A lysine on one of the target's strands put a positive charge beside an otherwise largely uncharged patch of isoleucine, methionine and tryptophan, with proline- and glycine-containing loops on either side. The target was a CAP-Gly domain-containing protein from Rotaria, possibly just one domain of it, and the binder was a helical minibinder of 75 residues. All structures and binding effects here were computed, not measured, and may be mistaken.

Target sequence: MMGRHRRPSVETTSPRRPYAPSSISDIRLNDMVKFSRPGGKISKGIVKYIGTLPGKSDQYLGLELEDEESKHDGIYQGQRLFQCKANKGVFVGFSKVIMAWSGK

Starting binder, the first baseline: QSERQRALRRLFRALIRELRRRYSGEAAEEAIYELERRILRGVRRALRRRGVPEASFLEEVDRLFEEAVEDVESQ

Modelled complex:
Amino acid sequence: MMGRHRRPSVETTSPRRPYAPSSISDIRLNDMVKFSRPGGKISKGIVKYIGTLPGKSDQYLGLELEDEESKHDGIYQGQRLFQCKANKGVFVGFSKVIMAWSGK
Amino acid sequence: QSERQRALRRLFRALIRELRRRYSGEAAEEAIYELERRILRGVRRALRRRGVPEASFLEEVDRLFEEAVEDVESQ
Repeated sequence: MMGRHRRPSVETTSPRRPYAPSSISDIRLNDMVKFSRPGGKISKGIVKYIGTLPGKSDQYLGLELEDEESKHDGIYQGQRLFQCKANKGVFVGFSKVIMAWSGK
Repeated sequence: QSERQRALRRLFRALIRELRRRYSGEAAEEAIYELERRILRGVRRALRRRGVPEASFLEEVDRLFEEAVEDVESQ
């Protein structure tokens, strides 16, 4: 009998439940979103910020990218709106969101 | 891959080809992603109306759509 190793750990990282958001109000912090970027690229990121940007009335998502880089780091016009790894931050409007996965 | 999955992938390829025929460059990319958004929202609505668990089917549709985009690009 081999020793008891860790439980199957992938379930403890909680597989993210997919959903199709109808508006930004469906999205929560720590969700993963699939979205389109300029130039036709599809990217995925974790929601770290939901709110207005300085000087703008519309709500935006601040995302931290997992497998890609950006030119941003969670700062908008000199204000840090969220913490993320350098060159991993991006701000997107809801119109670019394609699909999402729940963080819980 | 099941017969349903192959049929969906073929349908998505046909729709994507039509968009690339009608539009070019960034406009085509925007139309393709808008199509995917509409498909996923329609699927969610249909599954909710029938009380069917939606999570894995939404992910299956997303995967098949991405595969269809790649199929058309590799022509």

The binder met the target with its second and third helices. Each mutant was compared with the baseline, the best design up to that point. Replacements always refer to binder residues.

## Mutant 1

E26V+E36D+R37Q+D62Q was far inferior by the score, with no reliable pose. In the baseline, E36 and D62 formed salt bridges with target K34, R37 hydrogen-bonded to the backbone of target S95, and E26 only grazed target G39. Shortening one acid and neutralizing the other may have loosened the hold on the lysine, though no replacement was isolated.

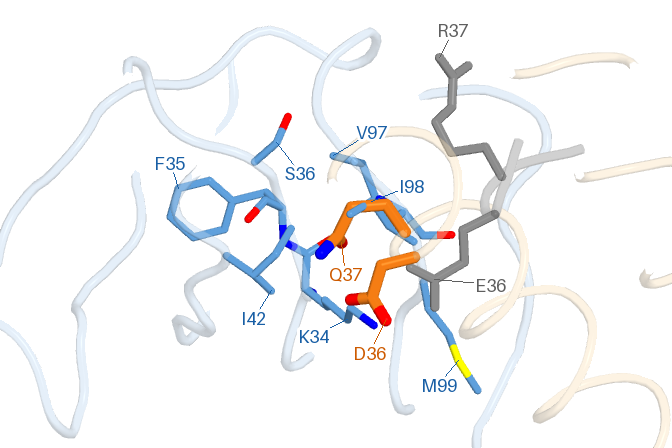
R37Q and E36D laid onto the baseline pose near target K34, V97 and I98, with old side chains gray, new ones orange and target residues blue. These views use one predicted model apiece and draw its polar contacts as dashes; some don't hold up in repeat predictions, and the text doesn't count them.

## Mutant 2

Predicted affinity decreased sharply with R37L+R41P+D62P, and the binder could not be placed with confidence. Both arginines had donated hydrogen bonds to the target backbone, R37 at S95 and R41 at P21, and neither new side chain could do so. The prolines also fell within helices 2 and 3, which they probably distorted.

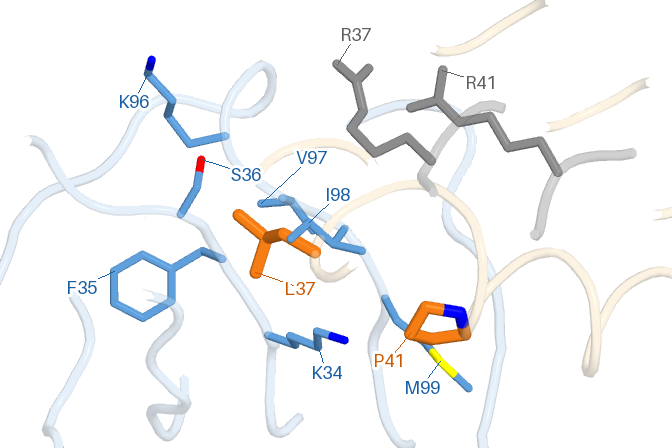
R37L and R41P overlaid on the baseline pose beside target K96, V97 and I98.

## Mutant 3

R44L+A55V scored far below the baseline and gave no dependable complex. On helix 2, R44 had hydrogen-bonded to target S22 and the backbone of A20; on helix 3, A55 had rested against target P18. Leucine removed polar contacts and valine added bulk along the same loop, but their effects could not be separated.

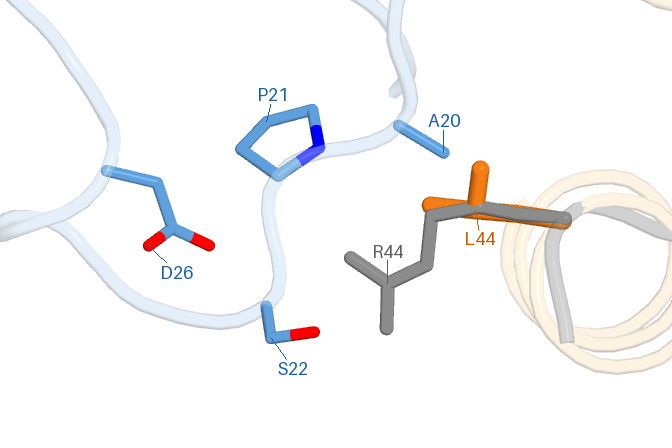
R44L overlaid on the baseline pose near target A20, P21 and S22.

## Mutant 4

With Y33V+R44K+A55V+L58D, predicted affinity decreased. V33 kept the tyrosine's contacts with target S36, I42 and I98, and V55 still touched target P18. K44 retained the hydrogen bond to target A20 but missed S22. D58 traded the leucine's packing against target Y19 for a bond to the A20 backbone, possibly a poor exchange given the cost of taking a charge out of water.

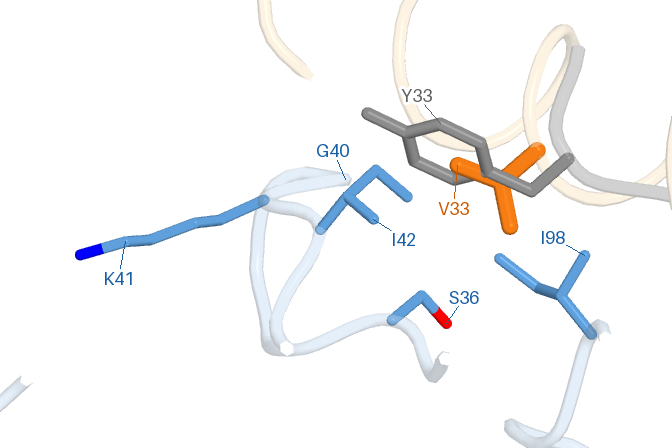
Y33V beside target S36, G40, I42 and I98.

## Mutant 5

Y33Q+E36D proved much inferior by the score, leaving the pose uncertain. Y33 and E36 had both leaned on target I98, and E36 had also paired with target K34. Two shorter side chains may have left this strand surface poorly covered.

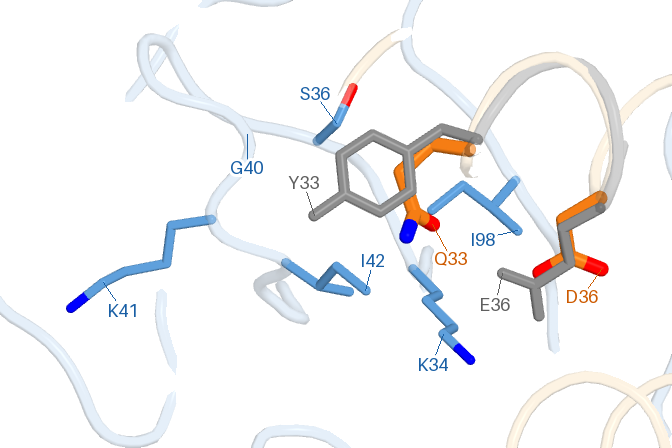
Y33Q and E36D near target K34, I42 and I98.

## Mutant 6

A large decrease in predicted affinity followed L40Q+R41Q, and no convincing pose emerged. L40 had packed against target M99, while R41 had lain on target F94 and bonded to the P21 backbone. Glutamine is more polar than leucine and shorter than arginine, so it plausibly suited neither job in the middle of helix 2.

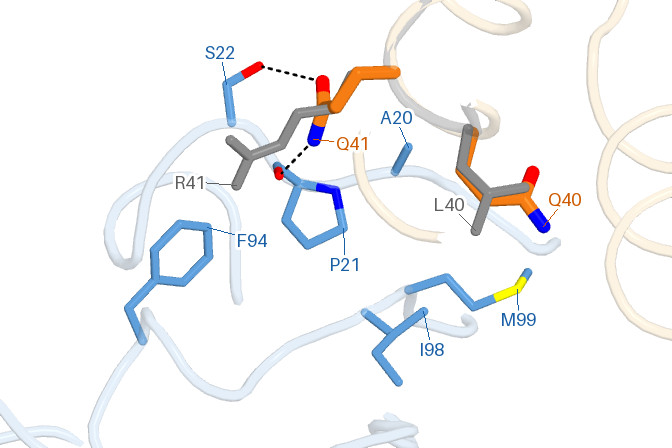
R41Q and L40Q near target P21, F94 and M99.

## Mutant 7

Y33D+E36Q+R44K+E66A was also far inferior by the score, without a trustworthy pose. It removed two of the three acids paired with target K34 and put a short, charged side chain where Y33 had covered target I42 and I98. Either change could have hurt, as could shortening R44 beside target S22.

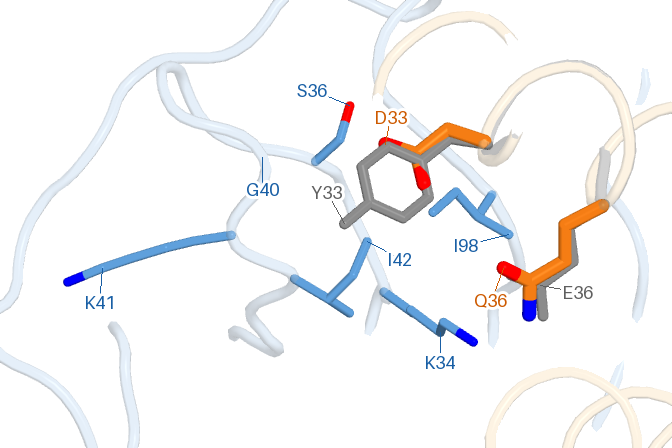
Y33D and E36Q laid onto the baseline pose near target K34, I42 and I98.

## Mutant 8

Predicted affinity decreased for A14R+G42S+R44K. Binder positions 14 and 42 had no steady target contact before or after. K44 kept the arginine's contacts and added a salt bridge to target D26. Elsewhere, Y33 left target I42 and bonded to K96, while R41 lost its bond to the target's P21 backbone. Those losses may have outweighed the gains, but the cause was unclear.

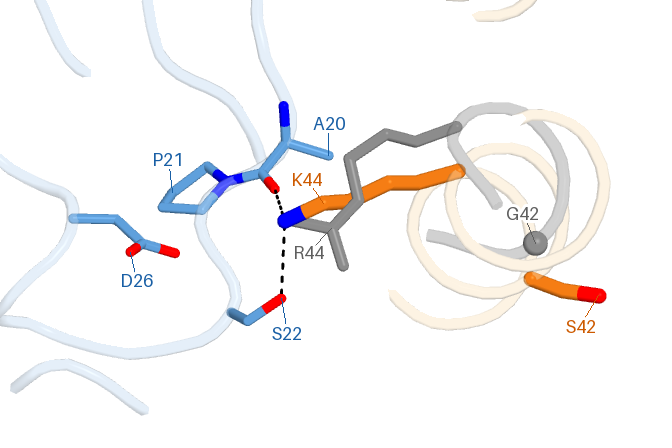
R44K and G42S with target A20, S22 and D26.

## Mutant 9

By the score, R37W+R41Q+L58Q was far inferior, and its placement was unreliable. It changed both arginines that bonded to the target backbone and made the leucine against target Y19 polar. Tryptophan offered a large packing surface, but its rigid ring probably could not reproduce the reach of R37 toward target S95.

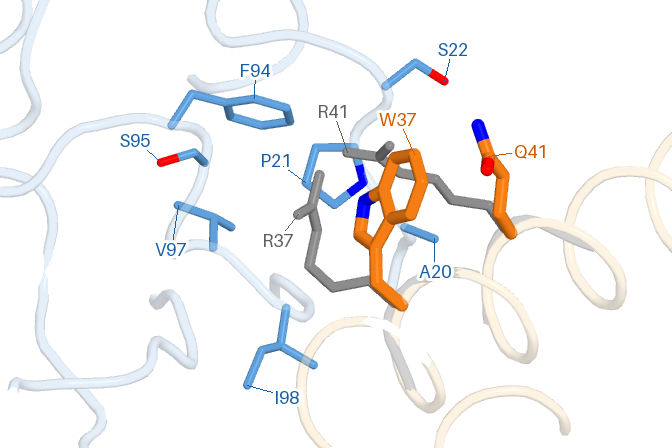
R37W and R41Q overlaid on the baseline pose near target P21, F94 and S95.

## Mutant 10

E29M+V52R increased predicted affinity and became the baseline. M29 packed against target G40, as the glutamate had, and binder position 52 made no steady target contact in either form. An uncharged side chain may sit more easily against a glycine loop, but the contacts did not explain the gain or show which replacement produced it.

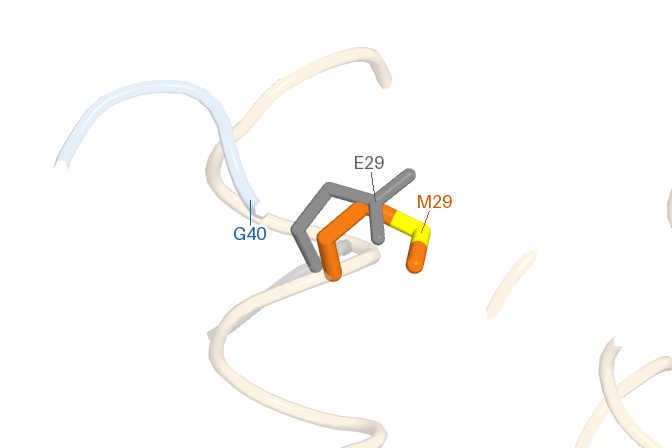
E29M beside target G40.

## Mutant 11

E36W+L58A+E59H+D62Y was inferior by the score. W36 bonded to the backbone of target I98, and Y62 bonded to target K34 and packed against M99 and W101, but both residues gave up salt bridges to K34. A58 no longer reached target Y19, H59 lost the bond to target W101, and L40 slipped off target M99. The added aromatic surface apparently did not make up for these losses.

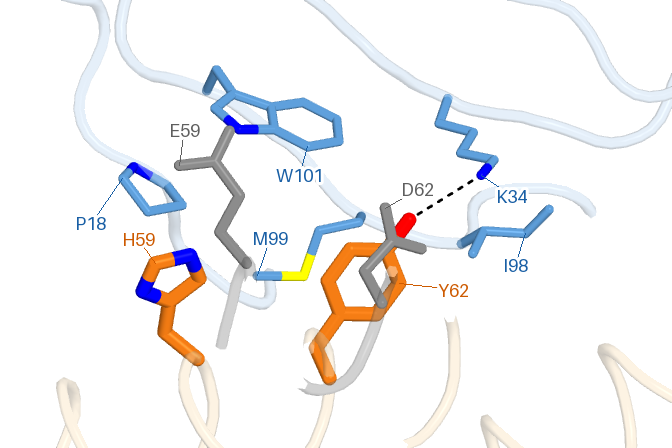
D62Y and E59H near target P18, K34, M99 and W101.

## Mutant 12

Y33R+E36Q+E66D+E67Q was superior by the score, and all four replacements were carried forward. R33 gave up the tyrosine's contact with target I98 but packed against S36 and I42 and hydrogen-bonded to the G40 backbone. Arginine suits such a spot in principle, with a long stem for packing and a tip that donates to backbone carbonyls.

Q36 stayed on target I98 without the salt bridge to K34, D66 kept its own bridge, and Q67 made no steady contact. The lysine thus did not seem to need a third acidic partner.

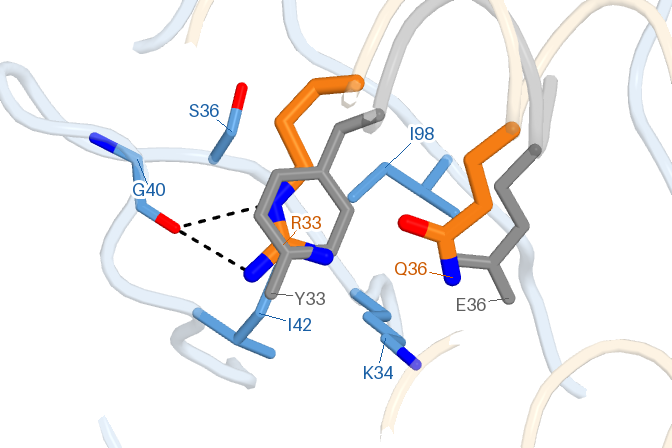
Y33R and E36Q among target K34, S36, G40, I42 and I98.

## Mutant 13

Predicted affinity increased with G42A+E54V+E73K, which became the new baseline. None of these positions touched the target steadily, before or after. R37 gained a hydrogen bond to target S36, but E30 lost a salt bridge to target K96, and R33 and R37 came close to the like charges of target K34 and K96, respectively. These mixed shifts did not account for the result. Alanine favors a helix more than glycine does, so a steadier helix 2 was one possible reason.

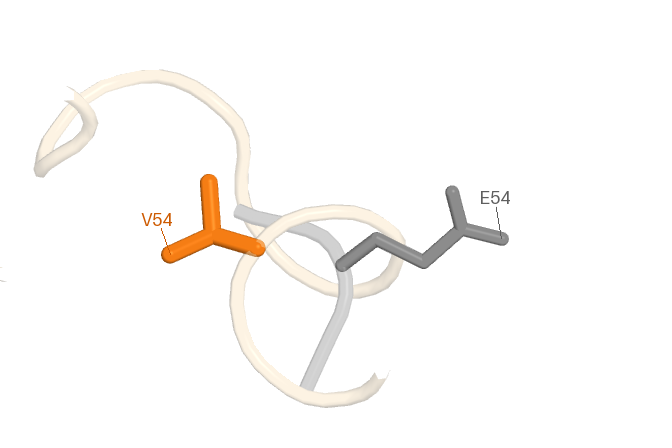
E54V, with no target residue near enough to be drawn.

## Mutant 14

R37W+L58M+D62E brought a steep decrease in predicted affinity and no credible pose. R37 had bonded to target S36 and the S95 backbone while lying along K96, V97 and I98. Losing that network was a likely cause. The other replacements were chemically mild, though they could have disturbed L58's fit against target Y19 and A20 or D62's against target K34.

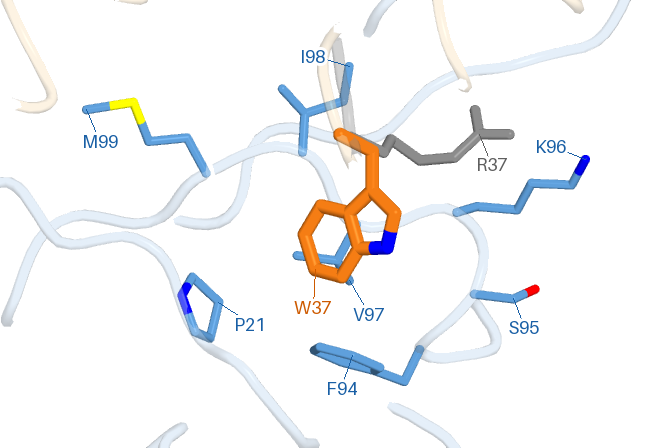
R37W laid onto the baseline pose near target S95, K96, V97 and I98.

## Mutant 15

E30H+D62K was far inferior by the score and could not be positioned reliably. E30 had hydrogen-bonded to the backbone of target G39, and D62 had paired with target K34. The charge reversal set one lysine against another, making repulsion a plausible explanation, although the histidine may have contributed.

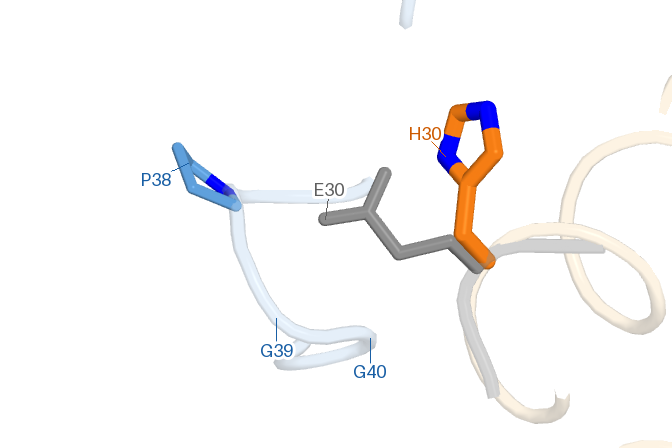
E30H overlaid on the baseline pose beside target P38, G39 and G40.

## Mutant 16

For E30S+Q36K+D62N, predicted affinity decreased and the binder took a different pose. S30 lost touch with target G39, and K36 with target I98. N62 still packed against target M99 and also reached W101, but held K34 by a hydrogen bond in place of a salt bridge. Removing an acid and adding a base near that lysine probably made the region less welcoming.

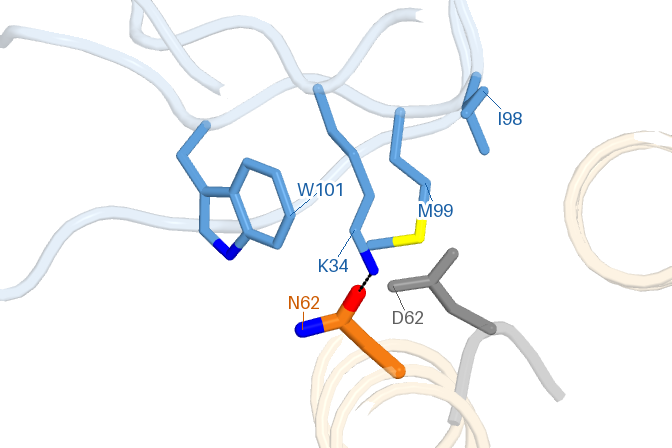
D62N near target K34, M99 and W101.

## Mutant 17

R44A+A55G left predicted affinity about unchanged and was not kept. A44 lost the bond to target S22 and only brushed A20, while G55 hardly met target P18. At the other end of helix 2, E30 swapped its contacts with target G39 for a salt bridge to K96, and M29 settled against target G39 and G40. The R44 contacts therefore looked dispensable in this baseline, or were offset by the shift.

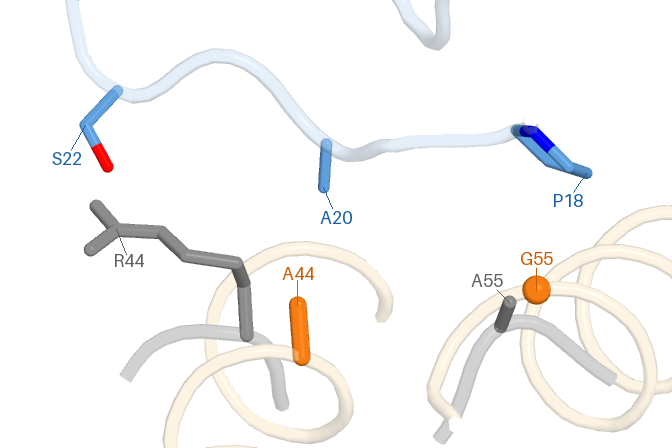
R44A and A55G beside target P18, A20 and S22.

## Mutant 18

M29V+E30Q+A55I+D66W was markedly inferior by the score, with no well-defined pose. Tryptophan removed the D66 salt bridge to target K34, and isoleucine may have crowded target P18. The other two replacements altered the residues facing target G39 and G40. The loss could not be assigned to any one of them.

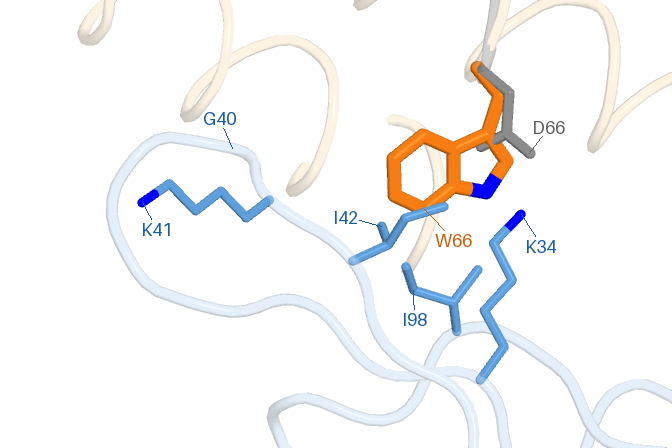
D66W laid onto the baseline pose near target K34, I42 and I98.

## The final design

The best design was mutant 13, carrying E29M+Y33R+E36Q+G42A+V52R+E54V+E66D+E67Q+E73K. It was far superior to the start by the score, and its interface was predicted with confidence.

Final sequence: QSERQRALRRLFRALIRELRRRYSGEAAMEAIRELQRRILRAVRRALRRRGRPVASFLEEVDRLFDQAVEDVKSQ

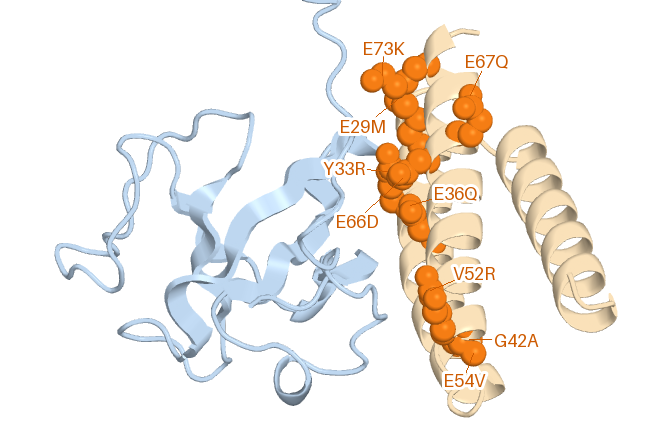
The final complex, with the target pale blue, the binder pale orange and side chains that differ from the start as orange spheres.

## What the target wanted

The predictions favored acids at binder positions 62 and 66 facing target K34, with aspartate at both in the final design. Neutral glutamine was acceptable at position 36, against target I98. Along helix 2 they favored long hydrogen-bond donors that could also pack: R33 at the target's G40 backbone, R37 at its S95 backbone, and R41 at its F94 and V97 backbone.

Nonpolar contact came from L40 on target I98 and M99 and from L58 on target Y19 and A20. E59 bonded to target W101, and E30 to the target's G39 backbone. A small residue at position 55 appeared to suit target P18, while the arginine at position 44 seemed less essential.

The predictions disfavored mutants that replaced D62, R37, R41 or either interface leucine, put proline in a helix, or enlarged A55. Because every mutant combined several replacements, these were patterns across mutants and not established effects of single residues.